Mutating a nanobody against a DUF504 domain protein

The target is a DUF504 domain-containing protein from a Candidatus Woesearchaeota archaeon.

Target sequence: MIPIKELLNKIKWDKNENPEDYTVGYYDRLKKEIIEIPYNKITHISENFMLIDANGEEKMIPLHAIKIARKKGEQLWKRPISKD

Starting nanobody, numbered sequentially: QVQLQESGGGLVQAGGSLRLSCAASGRIGNDYVLGWFRQAPGKEREFVAAITWGGGTTYDADSVKGRFAISRDNAKNTVYLQMNSLKPEDTAVYYCAALRLVPINSPEPLVAYWGQGTQVTVSS

Here is the predicted structure of the unmutated complex.
Amino acid sequence: MIPIKELLNKIKWDKNENPEDYTVGYYDRLKKEIIEIPYNKITHISENFMLIDANGEEKMIPLHAIKIARKKGEQLWKRPISKD
Amino acid sequence: QVQLQESGGGLVQAGGSLRLSCAASGRIGNDYVLGWFRQAPGKEREFVAAITWGGGTTYDADSVKGRFAISRDNAKNTVYLQMNSLKPEDTAVYYCAALRLVPINSPEPLVAYWGQGTQVTVSS
């Protein structure tokens, strides 16, 4: 399983990839569930965080909170949901 | 290039408070997240709290939520960590970091700068 940063970069740079095909699911601590968003709602990325547009509101999400990614609805990347 | 200098660490009794400061060299652009990480002896470095420099959006680790608050003073190029209700398990070297935000569609590399750390020791 490739690191999530490598997957996000692949979607970003691979000319054979269409970002509109992708969704990313992160664990929301307040809702206690995985929230799936379109890849193009991600606005910025750093070493440890991404910024997303959540209905016009900026949210900062740690990359380790990302649990699943899908291409055209099909799971292609997943990590275990584990809580310390 | 960004250089970071932490200050404000020290010895404090459990239940006490400390305020850490991290002064950045030069001007921090709105394209950075500034944050605090910590490392206790024999443990991996862990995330504590972060703030976007431009928008002021914050994120706190579960272990410190409600007890620690990150803030920034853009005019002083400084980020702060207010630590309240300190516990012995908060004992660690605290590091300031500046994490460059890159637009998702930009070719620019991801960059992080780190300070040298400041010791916080919480006695029981």

Every structure and binding effect described here is predicted by computation, not measured.

Problem: What do Gly55Lys in CDR2 and Asn105Gly in CDR3 do to the starting binder? Gly55 has no steady contact, and Asn105 grazes target Lys12 and Trp13.

Solution: Predicted affinity increases, and this mutant becomes the template. Lys55 packs on target Glu58, the Gly105 backbone hydrogen-bonds to target Asn9, and binder Ile104 reaches target Leu8. Glycine may let the loop settle against the target's helix, but either mutation could be responsible.

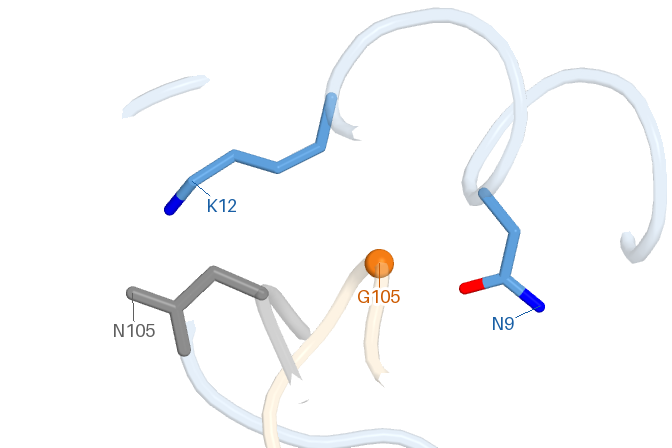
Asn105Gly near target Asn9 and Lys12, with the old binder overlaid on the new pose (old side chain gray, new orange, target blue). The close-ups each come from a single predicted structure, whose polar contacts are dashed; only those that persist from model to model count as bonds in the text.

Problem: What happens when Gly105Tyr replaces the glycine bonded to target Asn9?

Solution: The mutant is expected to be a weaker binder. Tyrosine only brushes the surface, while the Asn9 bond and binder Ile104's contact with target Leu8 disappear. A side chain here probably shifts the loop.

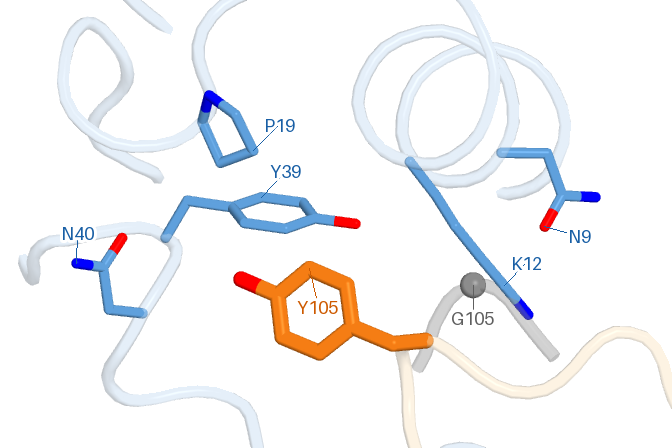
Gly105Tyr with target Asn9, Lys12 and Tyr39.

Problem: Binder Ile104 packs among target Leu8, Tyr39, Ile42, Thr43 and Ile45, and pairs backbones with Thr43. How does Ile104Met fare?

Solution: Predicted affinity decreases. Methionine keeps the pairing and adds target His44 but loses Leu8, and the Asn9 bond goes too. Branched isoleucine seems to fit this largely hydrophobic pocket better.

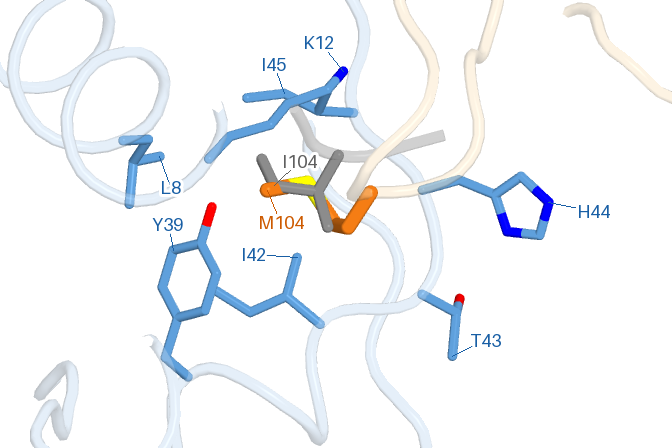
Ile104Met with target Leu8, Tyr39, His44 and Ile45.

Problem: What follows from Ala50Trp in CDR2 with Leu99His in CDR3? Ala50 touches target Phe49 and Met60, and Leu99 touches target Asn48 and Phe49.

Solution: Predicted affinity is about unchanged, so the template stays. Tryptophan reaches the same partners as alanine. Histidine hydrogen-bonds to Asn48 and meets target Glu47 but leaves Phe49, so gains and losses may cancel.

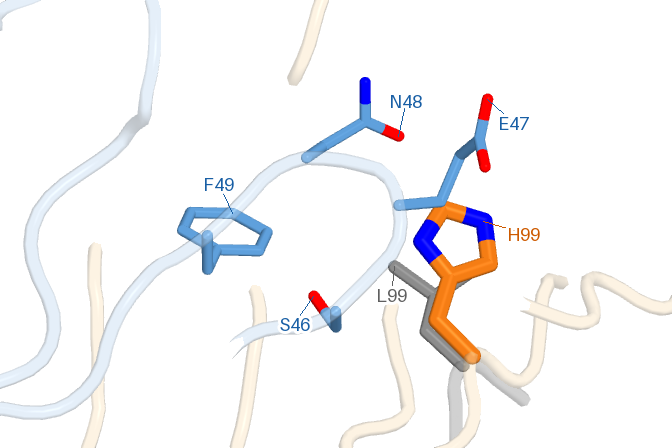
Leu99His with target Glu47, Asn48 and Phe49.

Problem: Binder Val102 pairs backbones with target Ile45, and Gly105 bonds to target Asn9. What do Val102Arg and Gly105Thr do?

Solution: A much weaker binder is expected. Arginine keeps the pairing and bonds to Asn9, while threonine rests on target Lys12 and binder Ile104 leaves target Leu8. This resembles the earlier loss of glycine, though arginine may contribute.

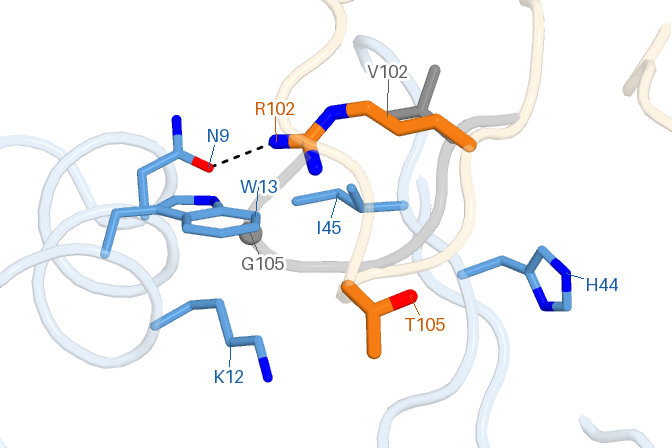
Val102Arg and Gly105Thr with target Asn9, Lys12 and Ile45.

Problem: What is the effect of Ile104Trp, in the pocket between target Leu8, Tyr39 and Ile45?

Solution: Predicted affinity decreases sharply. Tryptophan retains isoleucine's partners and hydrogen-bonds to Tyr39, but binder Gly105 loses its bond to target Asn9. The large ring may displace the loop.

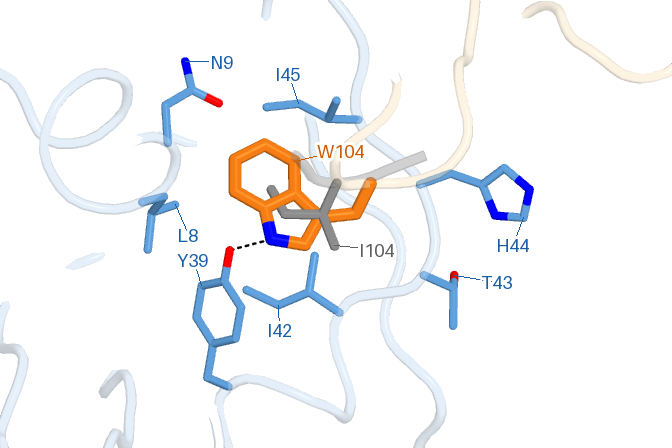
Ile104Trp with target Leu8, Asn9, Tyr39 and Ile45.

Problem: How do Leu99Tyr and Leu110Trp fare in CDR3? Leu99 lies on target Asn48 and Phe49, and Leu110 on target Lys5, Ile45, Ser46 and Glu47.

Solution: This mutant is expected to be a far weaker binder. Both rings keep the old contacts and add others, including a hydrogen bond from Tyr99 to Asn48. The contacts do not explain the drop.

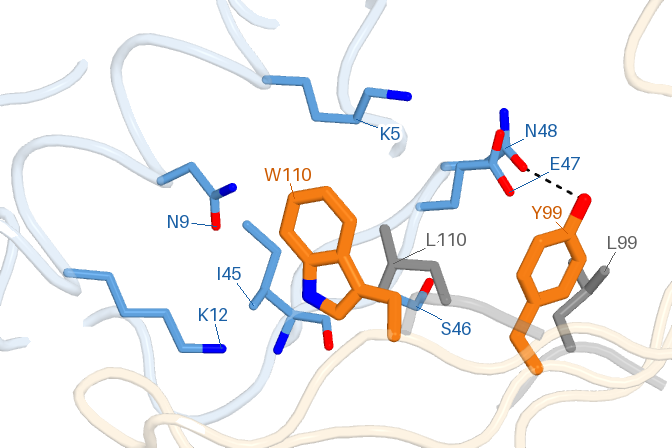
Leu99Tyr and Leu110Trp with target Lys5, Glu47 and Asn48.

Problem: What about Leu99Ala and Leu110Val, at the same two leucines flanking target Ser46 to Phe49?

Solution: Predicted affinity decreases. Alanine makes no steady contact, and valine retains only target Glu47. The shorter side chains probably leave this surface uncovered.

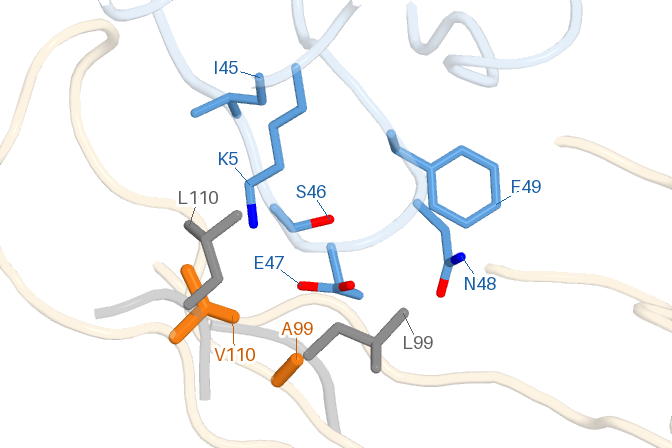
Leu99Ala and Leu110Val with target Ile45, Glu47 and Phe49.

Problem: In CDR3, Leu101 packs on target His44 and Leu51, and Gly105 bonds to target Asn9. What do Leu101Ile and Gly105Ser change?

Solution: They bring a large decrease in predicted affinity. Both new residues merely skim the target, and the Asn9 bond and Leu8 packing are lost. Isoleucine's earlier branch and serine's added side chain could each spoil the fit.

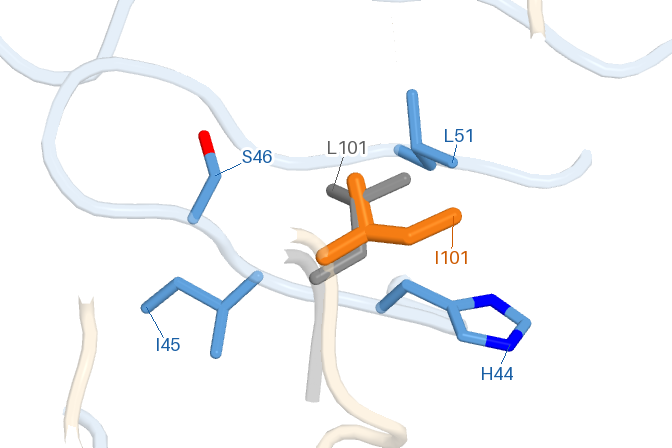
Leu101Ile with target His44, Ile45, Ser46 and Leu51.

Problem: How does the binder respond to Leu99Val and Leu110Ile, where the leucines touch target Phe49 and Ile45, respectively?

Solution: It is expected to be a much weaker binder. Valine only grazes target Ser46, and both Ile110 and binder Ile104 lose Ile45. Side chains that branch next to the backbone may lack the reach needed here.

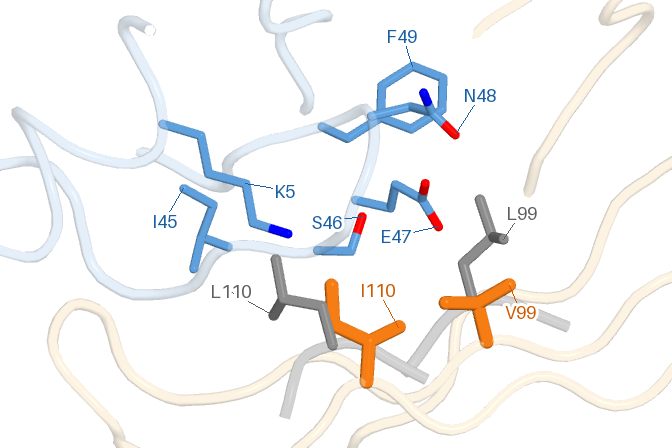
Leu99Val and Leu110Ile with target Ile45, Ser46 and Phe49.

Problem: What comes of Ile104Asp and Gly105Asn, replacing the residues that fill the target's Tyr39 pocket and bond to its Asn9?

Solution: Predicted affinity decreases greatly, and no reliable bound structure emerges. Burying a charge in a hydrophobic pocket is probably costly, although the glycine is lost too.

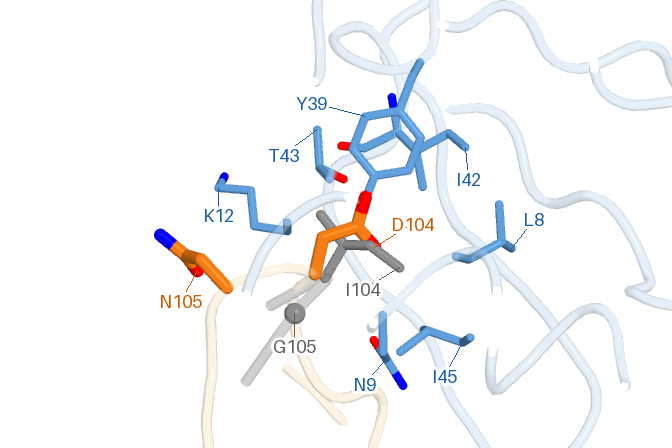
Ile104Asp and Gly105Asn overlaid on the template's pose, with target Leu8, Asn9 and Tyr39.

Problem: What does Leu99Glu do where leucine packs on target Asn48 and Phe49?

Solution: The mutant is expected to be a stronger binder and becomes the template. Glutamate keeps both contacts and hydrogen-bonds to target Ser46, Asn48 and the backbone of Glu47 and Asn48. Its carboxylate appears to satisfy this loop's several donors at once, whereas histidine and tyrosine bonded only to Asn48.

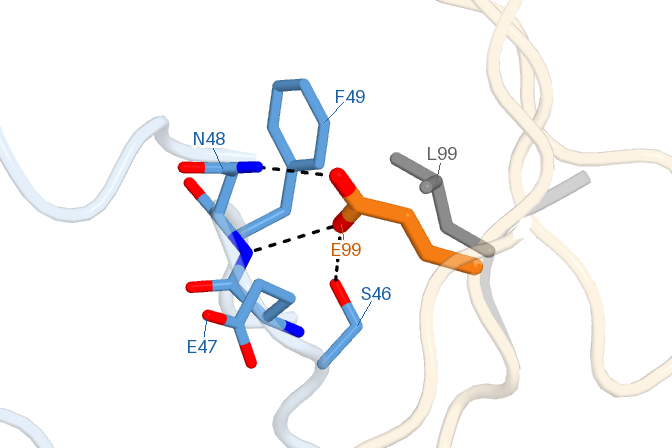
Leu99Glu with target Ser46, Glu47, Asn48 and Phe49.

Problem: Thr58 in the binder's CDR2 scarcely meets target Met60. What does Thr58Phe do?

Solution: Predicted affinity stays about level, and the mutation is not kept. Phenylalanine is just as marginal a contact, suggesting that this side chain lies outside the interface.

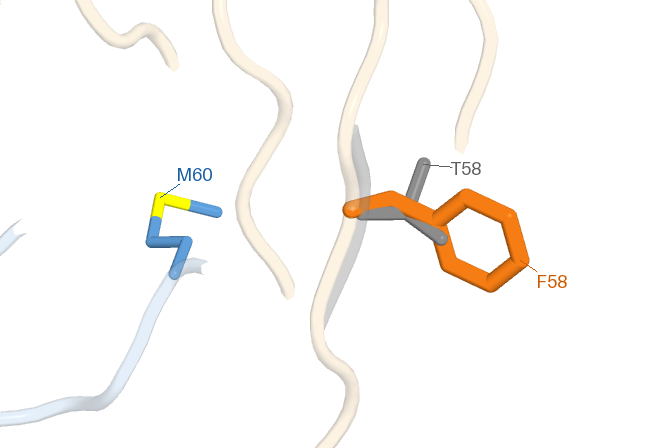
Thr58Phe with target Met60.

Problem: Ile51 in CDR2 also just brushes target Met60. How does Ile51Pro fare?

Solution: A far weaker binder is expected. Proline makes little contact itself, but binder Thr52 and Lys55 lose their hold on target Glu58. With no backbone NH and little flexibility, proline probably distorts the strand supporting them.

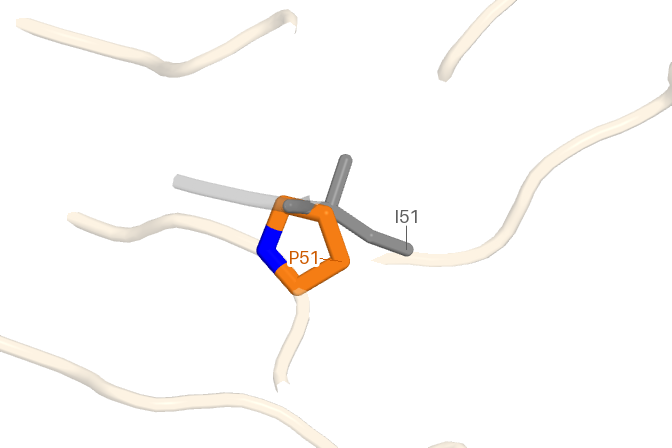
Ile51Pro, with the old binder overlaid on the new pose and no target residue near enough to draw.

Problem: Binder Thr52 hydrogen-bonds to target Glu58 and packs on target Met60, while Val102 pairs backbones with target Ile45. What do Thr52Leu and Val102Ala do?

Solution: Predicted affinity decreases. Alanine preserves the pairing, but leucine hardly reaches Met60, and binder positions 52, 55 and 57 all lose Glu58. The missing hydroxyl is a plausible cause, though not isolated here.

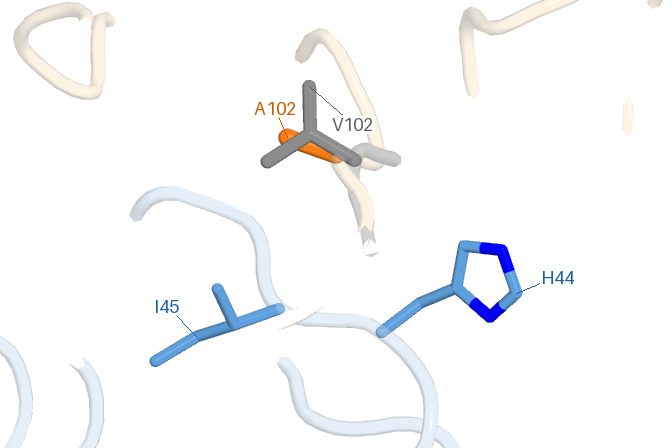
Val102Ala with target His44 and Ile45.

Problem: What does Thr52Val do alone, at this contact with target Glu58 and Met60?

Solution: Again, a weaker binder is expected. Valine has threonine's shape and keeps Met60, yet the same three Glu58 contacts vanish. The hydroxyl therefore seems to help organize CDR2 around that acid.

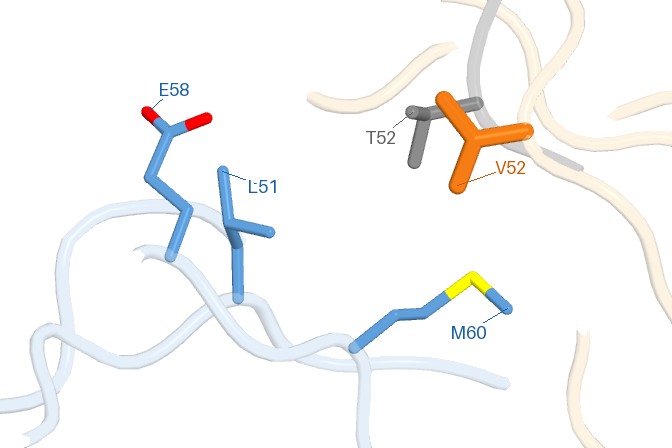
Thr52Val with target Leu51, Glu58 and Met60.

Problem: In CDR3, Glu99 bonds to the target's Ser46 to Asn48 loop, and Ala112 touches target Glu47. How do Glu99Ser and Ala112Lys fare?

Solution: Predicted affinity decreases steeply. Serine only skims Ser46, and lysine bonds to Asn48 without forming a salt bridge to Glu47. That probably cannot replace glutamate's network, though lysine may carry its own cost.

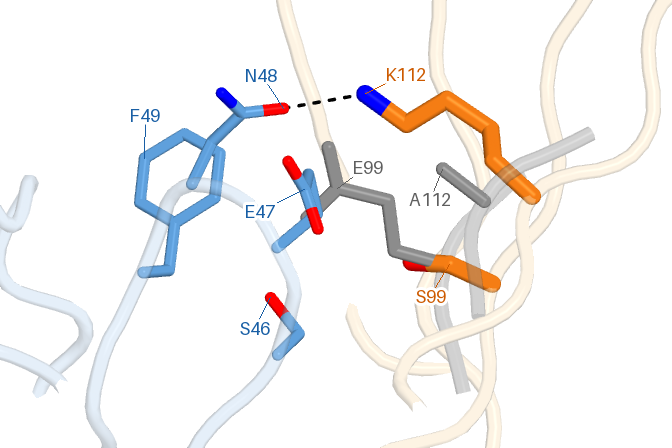
Glu99Ser and Ala112Lys with target Ser46, Glu47 and Asn48.

Problem: What follows from Leu101Arg and Ile104Leu? Leu101 covers target His44, Ser46 and Leu51, and Ile104 fills the Tyr39 pocket.

Solution: The mutant is expected to be a much weaker binder. Arginine gains a salt bridge to target Glu58 but loses Ser46, and leucine stops packing on target Thr43. These small changes do not clearly explain so large a drop.

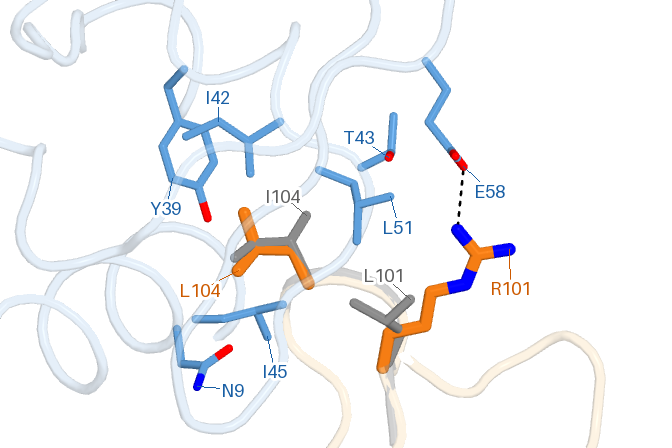
Leu101Arg and Ile104Leu with target Tyr39, Thr43, Leu51 and Glu58.

Problem: Thr57 in CDR2 packs on and hydrogen-bonds to target Glu58. What does Thr57Gln do?

Solution: Predicted affinity hardly moves, and the template stays. Glutamine bonds to the backbone of target Glu58 and Met60. Binder Lys55 forms a salt bridge with Glu58 as Thr52 loses its bond, apparently an even trade.

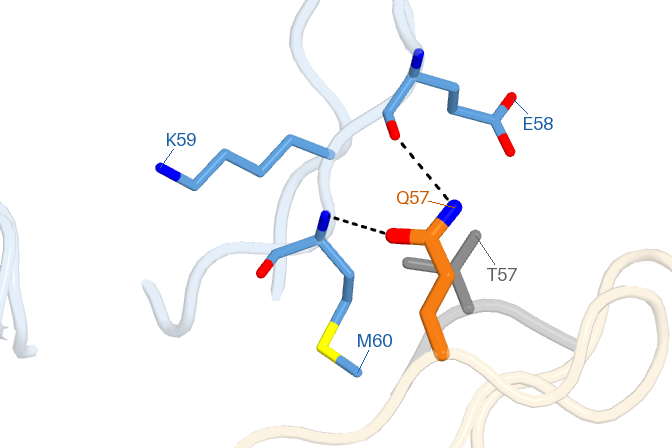
Thr57Gln with target Glu58, Lys59 and Met60.

The best design carries Gly55Lys, Leu99Glu and Asn105Gly, and is expected to be a much stronger binder than the starting nanobody.

Final sequence: QVQLQESGGGLVQAGGSLRLSCAASGRIGNDYVLGWFRQAPGKEREFVAAITWGKGTTYDADSVKGRFAISRDNAKNTVYLQMNSLKPEDTAVYYCAAERLVPIGSPEPLVAYWGQGTQVTVSS

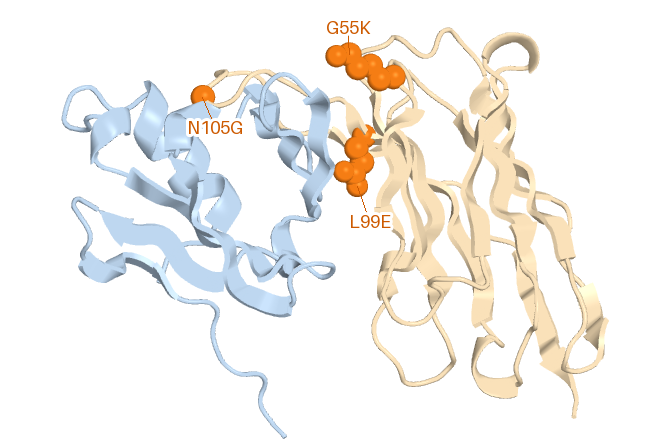
The final complex, with the target pale blue, the binder pale orange and the mutated side chains as orange spheres.

For this target, the predictions favor a closely fitted CDR3: glutamate at 99 for the target's Ser46 to Asn48 loop, isoleucine at 104 for its hydrophobic pocket, and glycine at 105 beside its Asn9. Binder positions 102 and 104 pair backbones with target Ile45 and Thr43. Leucines at 101 and 110 appear worth keeping, though both were changed only alongside other mutations.

In CDR2, the predictions favor polar partners for target Glu58: threonine at 52, lysine at 55, and threonine or glutamine at 57. Binder Val33, Phe47, Ala50 and Tyr59 supply packing over target Phe49 and Met60. They disfavor proline at 51, a purely hydrophobic side chain at 52, and reshaping 104 or adding a side chain at 105, even when new contacts appear.